Designing a helical minibinder against a bacterial glucuronosyltransferase

The surface our binder covers is built mostly from helices, with a few loops alongside, and it mixes aromatic and aliphatic side chains with polar and charged ones. It belongs to a glucuronosyltransferase from Pseudomonadota, and the sequence here may be just one domain of the enzyme. The binder is a 63-residue chain with three helices. All structures and outcomes below come from a structure prediction model, and real binding could differ.

Target sequence: MKVFLTVGSMLPFPRLVRAVDAWAARTPQAEVFAQIGDGAETPQNFSSSPMLTPKSYRQHFAEADLVVSHVGMGTVITAAELDRPLLLLPRRPDLGEVTSGHQLATAQWLRDKPGITIAEEAAQLVSLLDAGAWRAGRIDVASHARTDLLQAVRQFIHSS

Starting binder: QSETDADILEALEILKEVAEEQGVSRAEFERAADDFFQEAKKLKNKEDIIRLLAYYIREFMSR

Here is the predicted structure of the unmutated complex.
């Protein structure tokens, strides 16, 4: 099973990376690659890079059977385009991981969407990985009006 | 379900496509997408969401 772990930014996320590292240590059939942020602690059980180019990021994302990440809408939209299931852990301000509760609020907004599974804690994320218990289904974020919205934006920006 | 939820998600897809076309770094795109989303949730109609999206797109194109 191929897993792409991404922290979704330059900001490290050691609670997530350590949880997946421990899981990978005891799961030899798992093939993990991780984008871990700038200055991050290097995982011991899989290859990682602080940053990826947009092309390399997309390639890892598209090749993965599962994407594990923080709760970022950039990650969600990419998973929707590439039809990849997500297992997410929100960064928490009470743990000093971020300055706001935005990821917790975003997690609530996402909680019932197909193809998205949100763990509240690192231990729960590991249990979901062990059980293969993430939500199946297509992340359906597109609408029939996509072409109309895109065309309206292009006309707004390009005045001829 | 809010009628604007679908508009917000569609706008994020467009923002991603533009970021890729303009060579915006993954880190810059992630920050912009989250900022856009937090502001867009406050909006009540499609026209305002389109205006907000246009602002972010122009920022990417003016780098």
């Amino acid at each position: 099973m191929k897993v792409f772990l991404t922290v979704g930014s330059m900001l490290p996320f050691p609670r997530l990376v350590r949880a997946v590292d421990a899981w990978a240590a005891r799961t030899p059939q798992a093939e993990v690659f991780a984008q871990i942020g700038d200055g991050a602690e290097t995982p011991q059980n899989f290859s990682s890079s602080p940053m990826l180019t947009p092309k390399s990021y997309r390639q890892h994302f598209a090749e993965a059977d599962l994407v594990v990440s923080h709760v970022g809408m950039g990650t969600v939209i990419t998973a929707a385009e590439l039809d990849r299931p997500l297992l997410l852990l929100p960064r928490r301000p009470d743990l000093g991981e971020v300055t706001s509760g935005h990821q917790l609020a975003t997690a609530q907004w996402l909680r019932d969407k197909p193809g998205i599974t949100i763990a509240e804690e690192a231990a729960q994320l590991v249990s979901l990985l062990d059980a293969g218990a993430w939500r199946a289904g297509r992340i359906d974020v597109a609408s029939h009006a996509r072409t109309d919205l895109l065309q309206a934006v292009r006309q707004f920006i390009h005045s001829s | 379900q809010s009628e604007t939820d679908a508009d917000i998600l569609e706008a994020l897809e467009i923002l991603k496509e533009v970021a890729e076309e303009q060579g915006v770094s993954r880190a810059e795109f992630e920050r912009a997408a989250d900022d856009f989303f937090q502001e867009a949730k406050k909006l009540k109609n499609k026209e305002d969401i389109i205006r907000l999206l246009a602002y972010y797109i122009r920022e990417f194109m003016s780098r």

Each candidate makes one or more swaps in the binder and is compared with the running best, which at first is the starting design.

Problem. What happens with Q38A, in the binder's second helix?

Solution. Predicted binding is much weaker. The glutamine lies against the target's H102 and hydrogen bonds to its T106, while the alanine variant cannot be placed on the target with confidence. A methyl group probably leaves too little side chain to reach this patch.

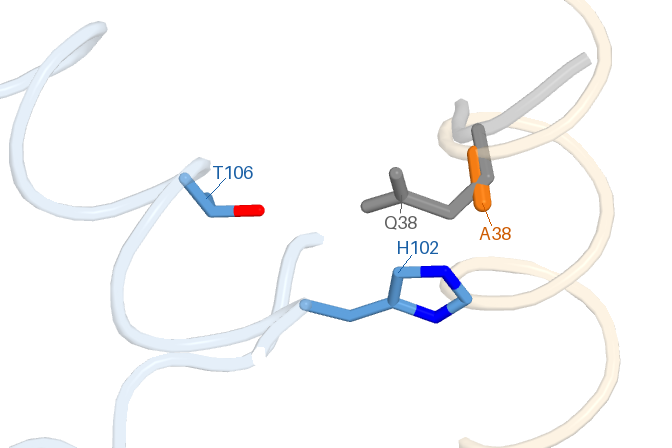
Binder swap Q38A beside target H102 and T106, with the old side chain gray, the new one orange and target residues blue. Throughout, dashed lines are the polar contacts of just the one model drawn; the discussion ignores those that don't recur across predictions.

Problem. How does E10M/D34T fare, with changes in the first and second helices?

Solution. It underperforms in silico. Binder E10 touches the target's R146 and L149 and hydrogen bonds to the R146 backbone, while binder D34 bonds to the backbone of target M73. The variant has no dependable placement, so we cannot see what replaces these contacts or tell which swap is responsible.

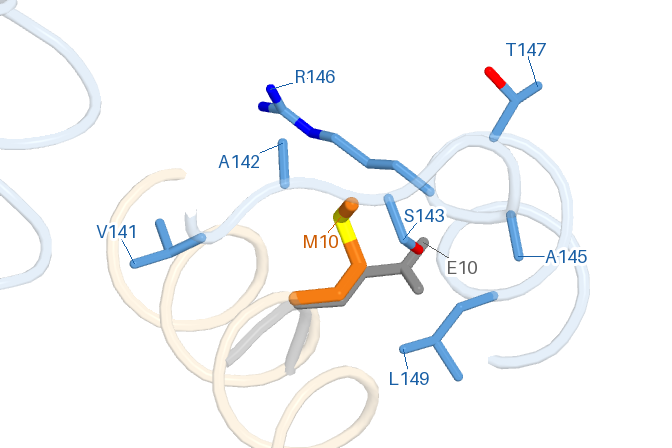
E10M, overlaid on the earlier design's pose, near target A145, R146 and L149.

Problem. What should we expect from Q22Y, in the first helix?

Solution. Predicted binding is stronger, and this becomes the running best. Neither glutamine nor tyrosine keeps steady contact with the target. Elsewhere, binder I50 gains contact with target V153, and binder R58 gains a hydrogen bond to target S160. The tyrosine may influence how the helices settle, but any such effect is indirect.

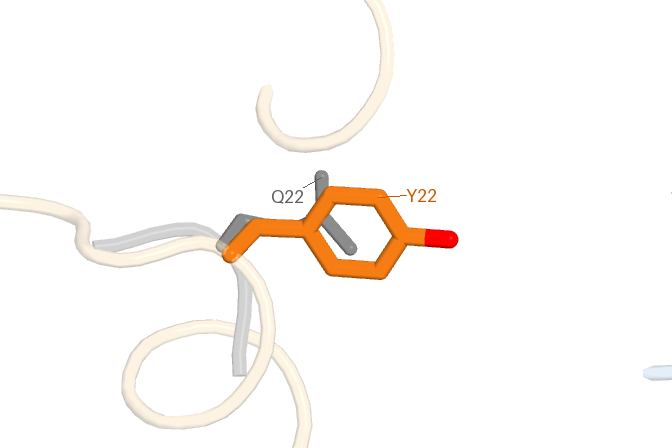
Q22Y, with no target residue near enough to be drawn.

Problem. Where does F37Q, in the second helix, leave us?

Solution. The swap is computed to be highly unfavorable. The phenylalanine nestles against the target's M73, T106 and W109, a largely nonpolar group well suited to an aromatic ring. With glutamine the binder's position becomes uncertain, plausibly because a flexible polar amide cannot fill the same space.

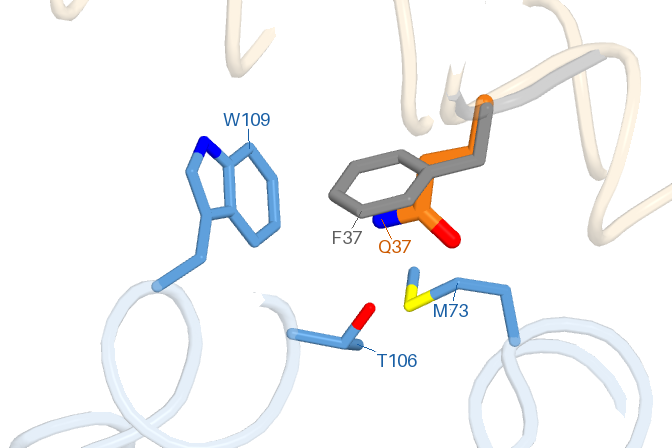
F37Q, overlaid on the earlier design's pose, with target M73, T106 and W109.

Problem. What does E13K, a charge reversal in the first helix, do?

Solution. It outperforms the running best by a wide margin in silico and is carried forward. The glutamate touches the target's I77 and V141 and forms a salt bridge with its R146. Lysine still lies along I77 but pairs with target D140 instead. Binder E10 now bridges to R146, though it also sits near the like-charged D140, and binder D5 gains a bridge to target K113.

Some contacts go, including the bridge from binder E20 to target R58 and hydrogen bonds from binder R26 to target G74 and T78. The gain may reflect a better overall arrangement of charges along the first helix.

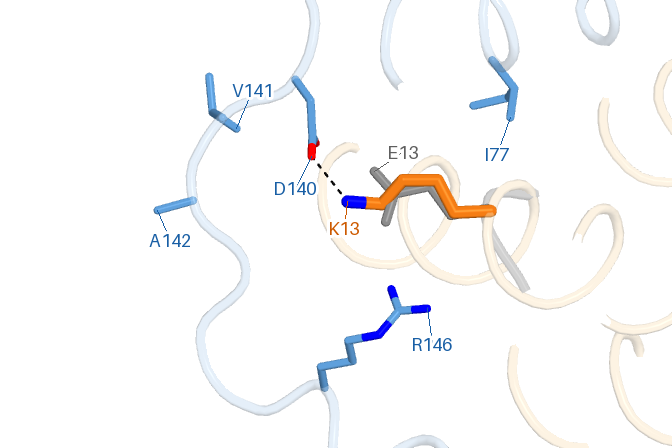
E13K among target I77, D140, V141 and R146.

Problem. How does Q38L compare?

Solution. Predicted binding is essentially unchanged, and the running best keeps its glutamine. Leucine gives up the hydrogen bond to target T106 but still rests against target H102, while binder L9 picks up target I77. Taken with the alanine result, this suggests that bulk against the histidine matters more than the hydrogen bond.

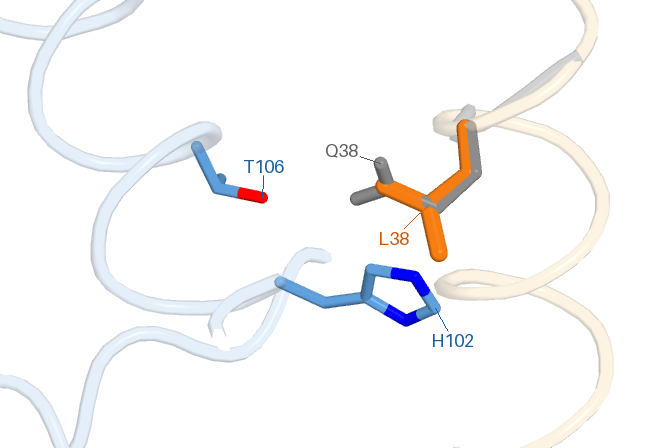
Q38L next to target H102 and T106.

Problem. What follows from E10D, which shortens the side chain and keeps its charge?

Solution. The swap is computed to be unfavorable. Aspartate retains the salt bridge to target R146 but no longer reaches target L149. Binder D5 and K13 lose their bridges to target K113 and D140, while binder D7 and K46 come near R146, one attracted and one repelled. Holding the charge closer to the backbone may shift the helix, though no single contact clearly explains the result.

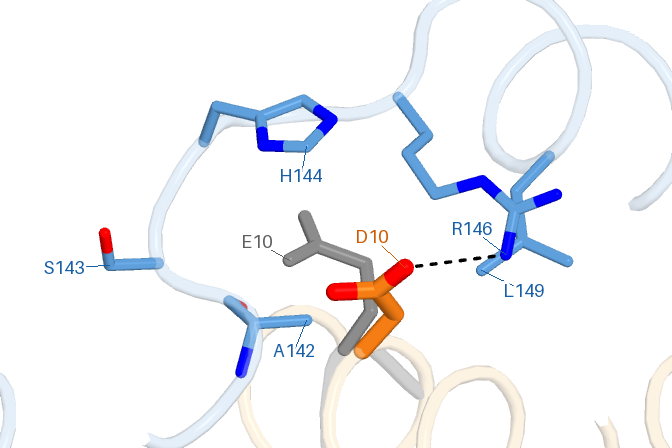
E10D near target R146 and L149.

Problem. How does K41E/R58Y, spanning the second and third helices, perform?

Solution. It underperforms badly in silico. Binder K41 only grazes the target's A105, T106 and W109, whereas binder R58 leans on the target's F156 and I157 and hydrogen bonds to the F156 backbone. Neither replacement holds a steady contact, and binder I50 and R51 lose target V153 and F156. The third helix appears to loosen, but either swap could contribute.

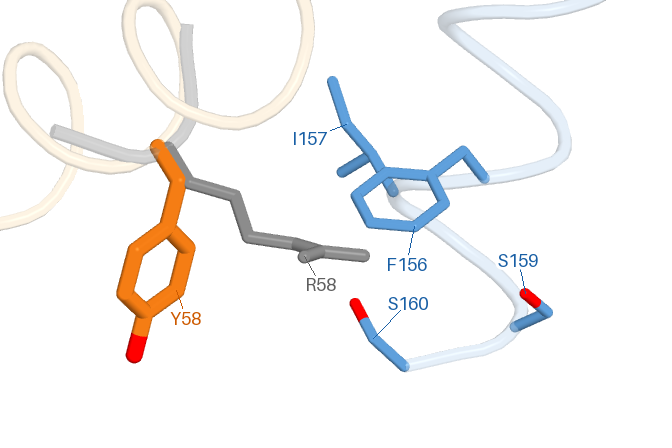
Binder R58Y with target F156, I157 and S160.

Problem. What comes of E17R/A33S, in the first and second helices?

Solution. Predicted binding is weaker. Binder E17 forms a salt bridge with target R146; arginine pairs with target E81 instead, but sits near the like charge of R146. Binder A33 just brushes the target's M73 and G74, and serine adds a hydrogen bond to the G74 backbone. Repulsion may outweigh the new bonds, although the two swaps cannot be separated.

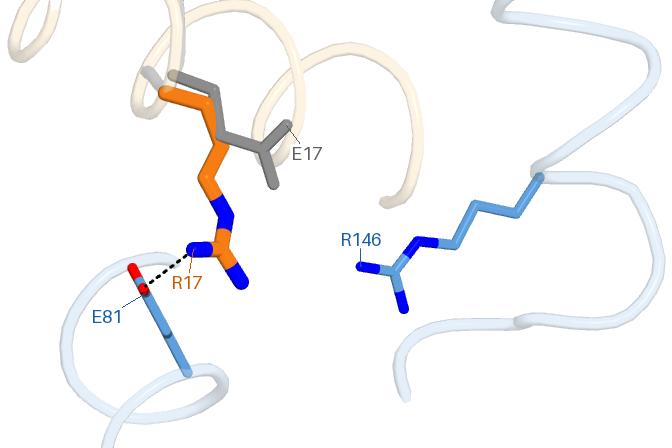
E17R with target E81 and R146.

Problem. What is the effect of F37L?

Solution. Predicted binding is far weaker. Leucine touches the same target residues as phenylalanine: M73, T106 and W109. Nearby, binder D34 trades its hydrogen bond to the target's M73 backbone for one to H102. Since glutamine also fares poorly here, the site seems to need the size and flat shape of the ring, with nonpolar character alone falling short.

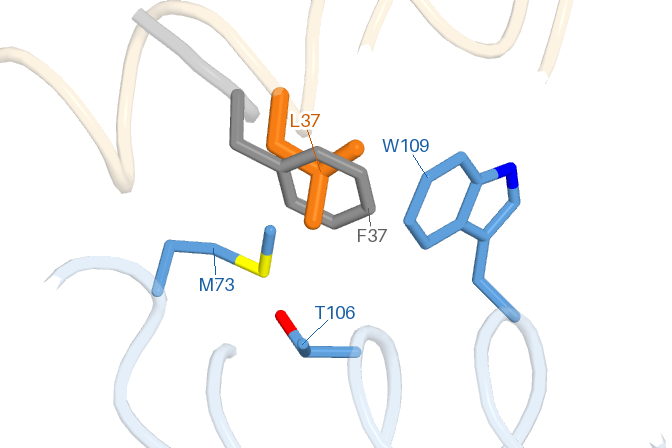
F37L against target M73, T106 and W109.

Problem. How about I8L/L53E, in the first and third helices?

Solution. The pair is computed to be strongly unfavorable, and the model finds no reliable docked arrangement. In the running best, I8 makes only glancing contact with target W109, while L53 sits against target V153. Placing a carboxylate against valine is a plausible cost, but the change at binder position 8 may matter too.

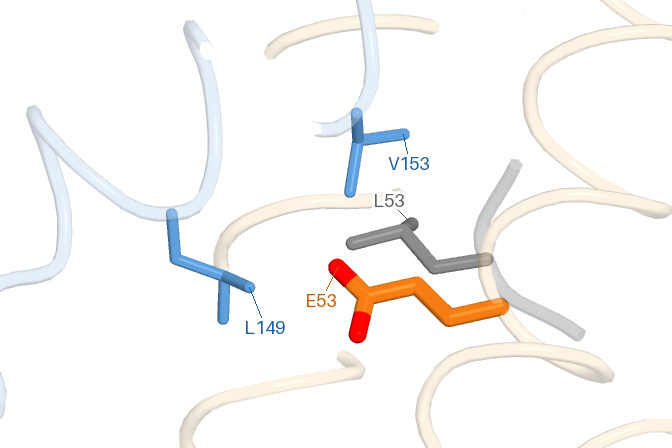
L53E near target L149 and V153.

Problem. What do we get from D5M/E17Q, both in the first helix?

Solution. In silico, this candidate underperforms by a large margin. Binder D5 lies against target W109, hydrogen bonds to it and forms a salt bridge with target K113. Methionine touches both but makes neither polar interaction. Glutamine at binder position 17 loses the bridge to target R146 and finds no steady partner. Removing these charge pairs probably hurts, in shares we cannot assign.

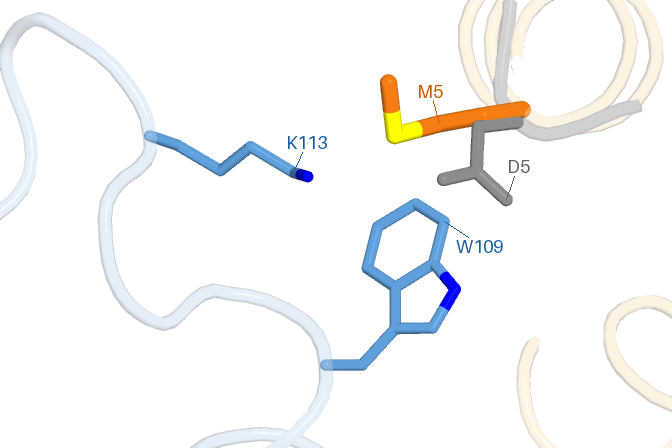
D5M beside target W109 and K113.

Problem. How does I8F turn out?

Solution. It is computed to be very unfavorable. Phenylalanine makes fuller contact with target W109 than isoleucine does, yet binder K13 lies less closely against target D140 and binder F29 loses target G74. The larger ring may disturb the seating of the helices, so a new local contact need not help the whole interface.

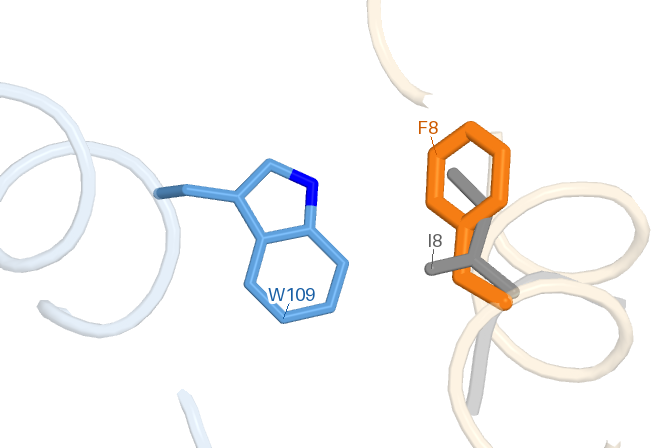
I8F next to target W109.

Problem. What happens with E30D, in the second helix?

Solution. Predicted binding stays about level, and the swap is not kept. Glutamate rests on target G74, whereas aspartate only skims the target's G8 and G74. Binder F29 loses G74 as binder A33 gains target M73. Side-chain length appears to matter little here as long as the residue remains acidic.

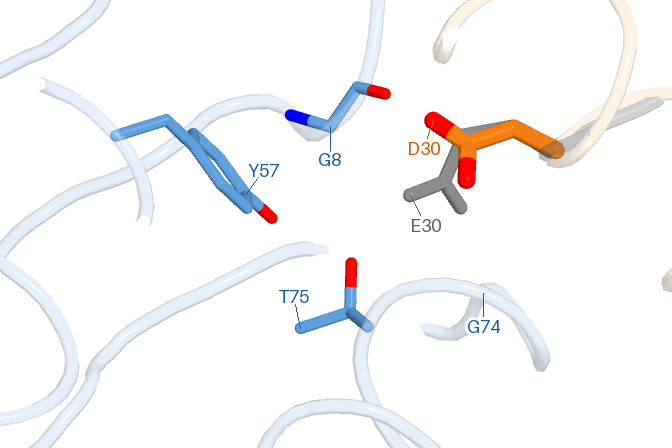
E30D near target G8, Y57, G74 and T75.

Problem. Where does E10Q/K41M stand against the running best?

Solution. It outperforms in silico, and both swaps are carried forward. Glutamine at binder position 10 touches target A145, giving up the glutamate's contacts with target R146 and L149 but escaping the like charge of target D140. Methionine settles against target W109, which lysine only brushed. Binder L9, K13 and K16 gain contact with target I139, V141 and E81, respectively.

Relief of repulsion and better nonpolar contact could both help, and neither swap is tested alone. Binder K13 also loses its bridge to target D140, so that pairing is evidently dispensable in this design.

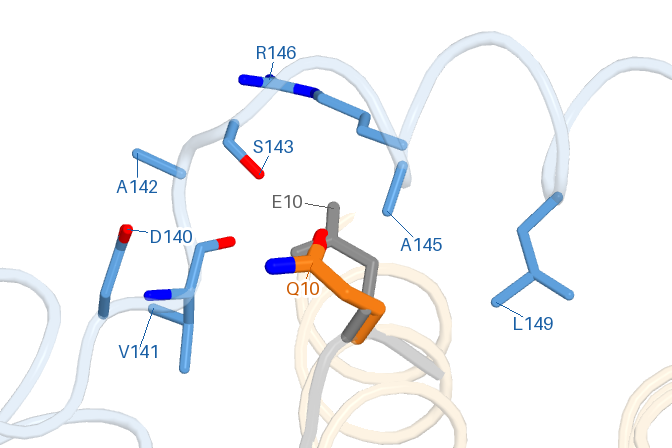
E10Q among target D140, A145, R146 and L149.

Problem. What does L9Y, in the first helix, bring?

Solution. Predicted binding becomes much weaker. Leucine fits against the target's W109 and I139. Tyrosine keeps W109 and reaches target I77 and V141, but loses I139, while binder K13 and K16 lose their close fit to target V141 and E81. A bulky ring with a hydroxyl may crowd this nonpolar site and displace the helix.

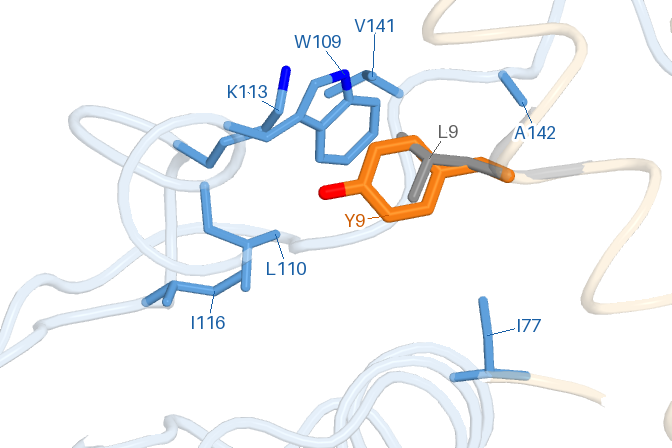
L9Y with target I77, W109 and V141.

Problem. How does the charge reversal E30K fare?

Solution. It underperforms severely in silico. The side chain moves from target G74 to target G8, where lysine hydrogen bonds to the backbone. In the first helix, binder L9, K13 and K16 lose their fit to target I139, V141 and E81. Since aspartate is tolerated, positive charge or extra length may be the trouble, although the contacts show no direct charge clash.

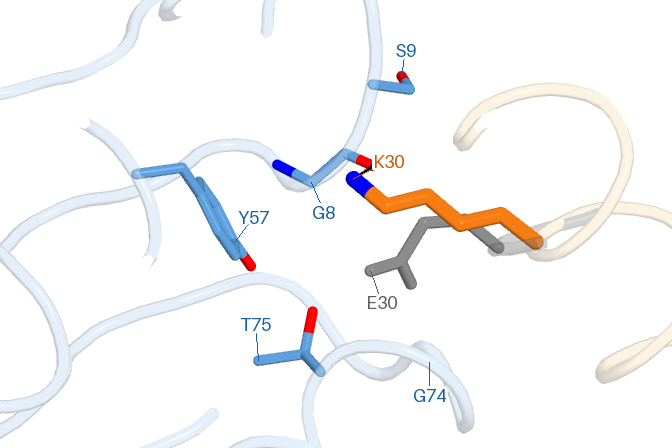
E30K near target G8, S9, G74 and T75.

Problem. What results from F29L, in the second helix?

Solution. The swap is computed to be unfavorable. Phenylalanine covers target G74, while leucine makes no lasting target contact, and binder R26 shifts its hydrogen bonding from target G8 to G74 and T78. Glycine leaves the backbone exposed, and a broad ring probably covers it better than a smaller branched group.

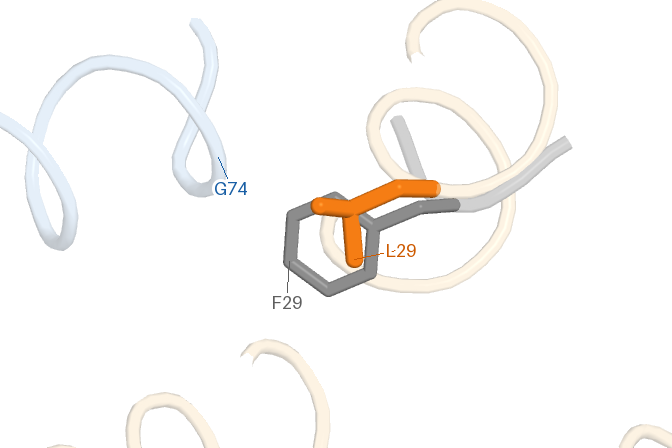
F29L beside target G74.

Problem. What is the effect of L12I, in the first helix?

Solution. In silico it performs about as well as the running best, which keeps leucine. Both isomers touch the target's M73 and I77, although with isoleucine binder L9 loses target I139 and binder K16 loses target T78. This site seems to accept either branching pattern.

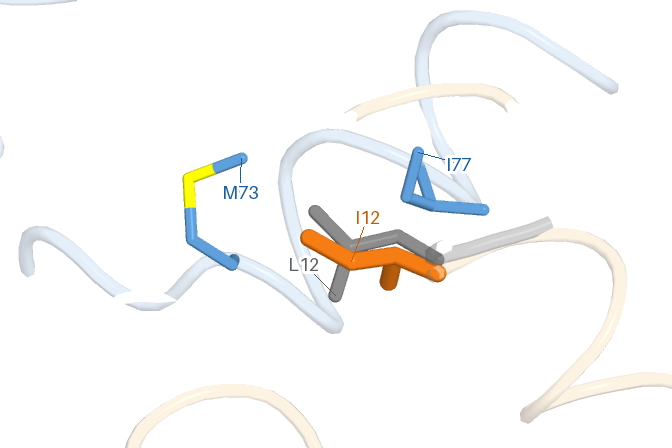
L12I against target M73 and I77.

The best design overall carries E10Q/E13K/Q22Y/K41M. Its predicted binding is much stronger than that of the starting design, and its interface is modelled with confidence.

Final binder: QSETDADILQALKILKEVAEEYGVSRAEFERAADDFFQEAMKLKNKEDIIRLLAYYIREFMSR

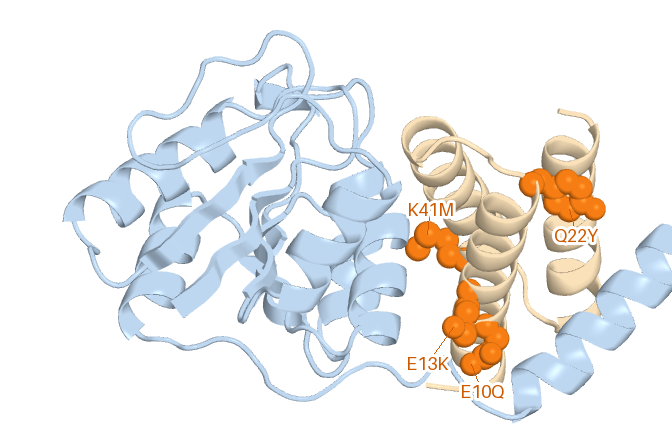
The whole final complex, with the target pale blue, the binder pale orange and the side chains that differ from the start as orange spheres.

What, then, does this target want? The predictions favor closely fitted nonpolar side chains around its M73, I77 and W109. On the binder, that means phenylalanine at 37, leucine over tyrosine at 9, isoleucine over phenylalanine at 8, and either leucine or isoleucine at 12. Phenylalanine is also preferred at 29, over target G74, and position 38 needs enough bulk to reach target H102, which glutamine or leucine supplies.

Among charged residues, the predictions favor lysine at binder position 13 and an acid at 30. Glutamine at 10 and methionine at 41 are favored as a pair, and tyrosine at 22 helps without steady target contact. Binder D5 and E17 are worth keeping, though the evidence comes only from combined swaps. The same caution applies to binder L53 and R58, which join I50, R51, A54 and I57 along the target's stretch from L149 to S160.

The predictions argue against giving up the rings at binder positions 29 and 37, enlarging 8 or 9 to aromatics, trimming 38 to alanine, and placing aspartate at 10 or lysine at 30. Throughout, they favor side chains that fit their own site while leaving neighboring contacts well seated.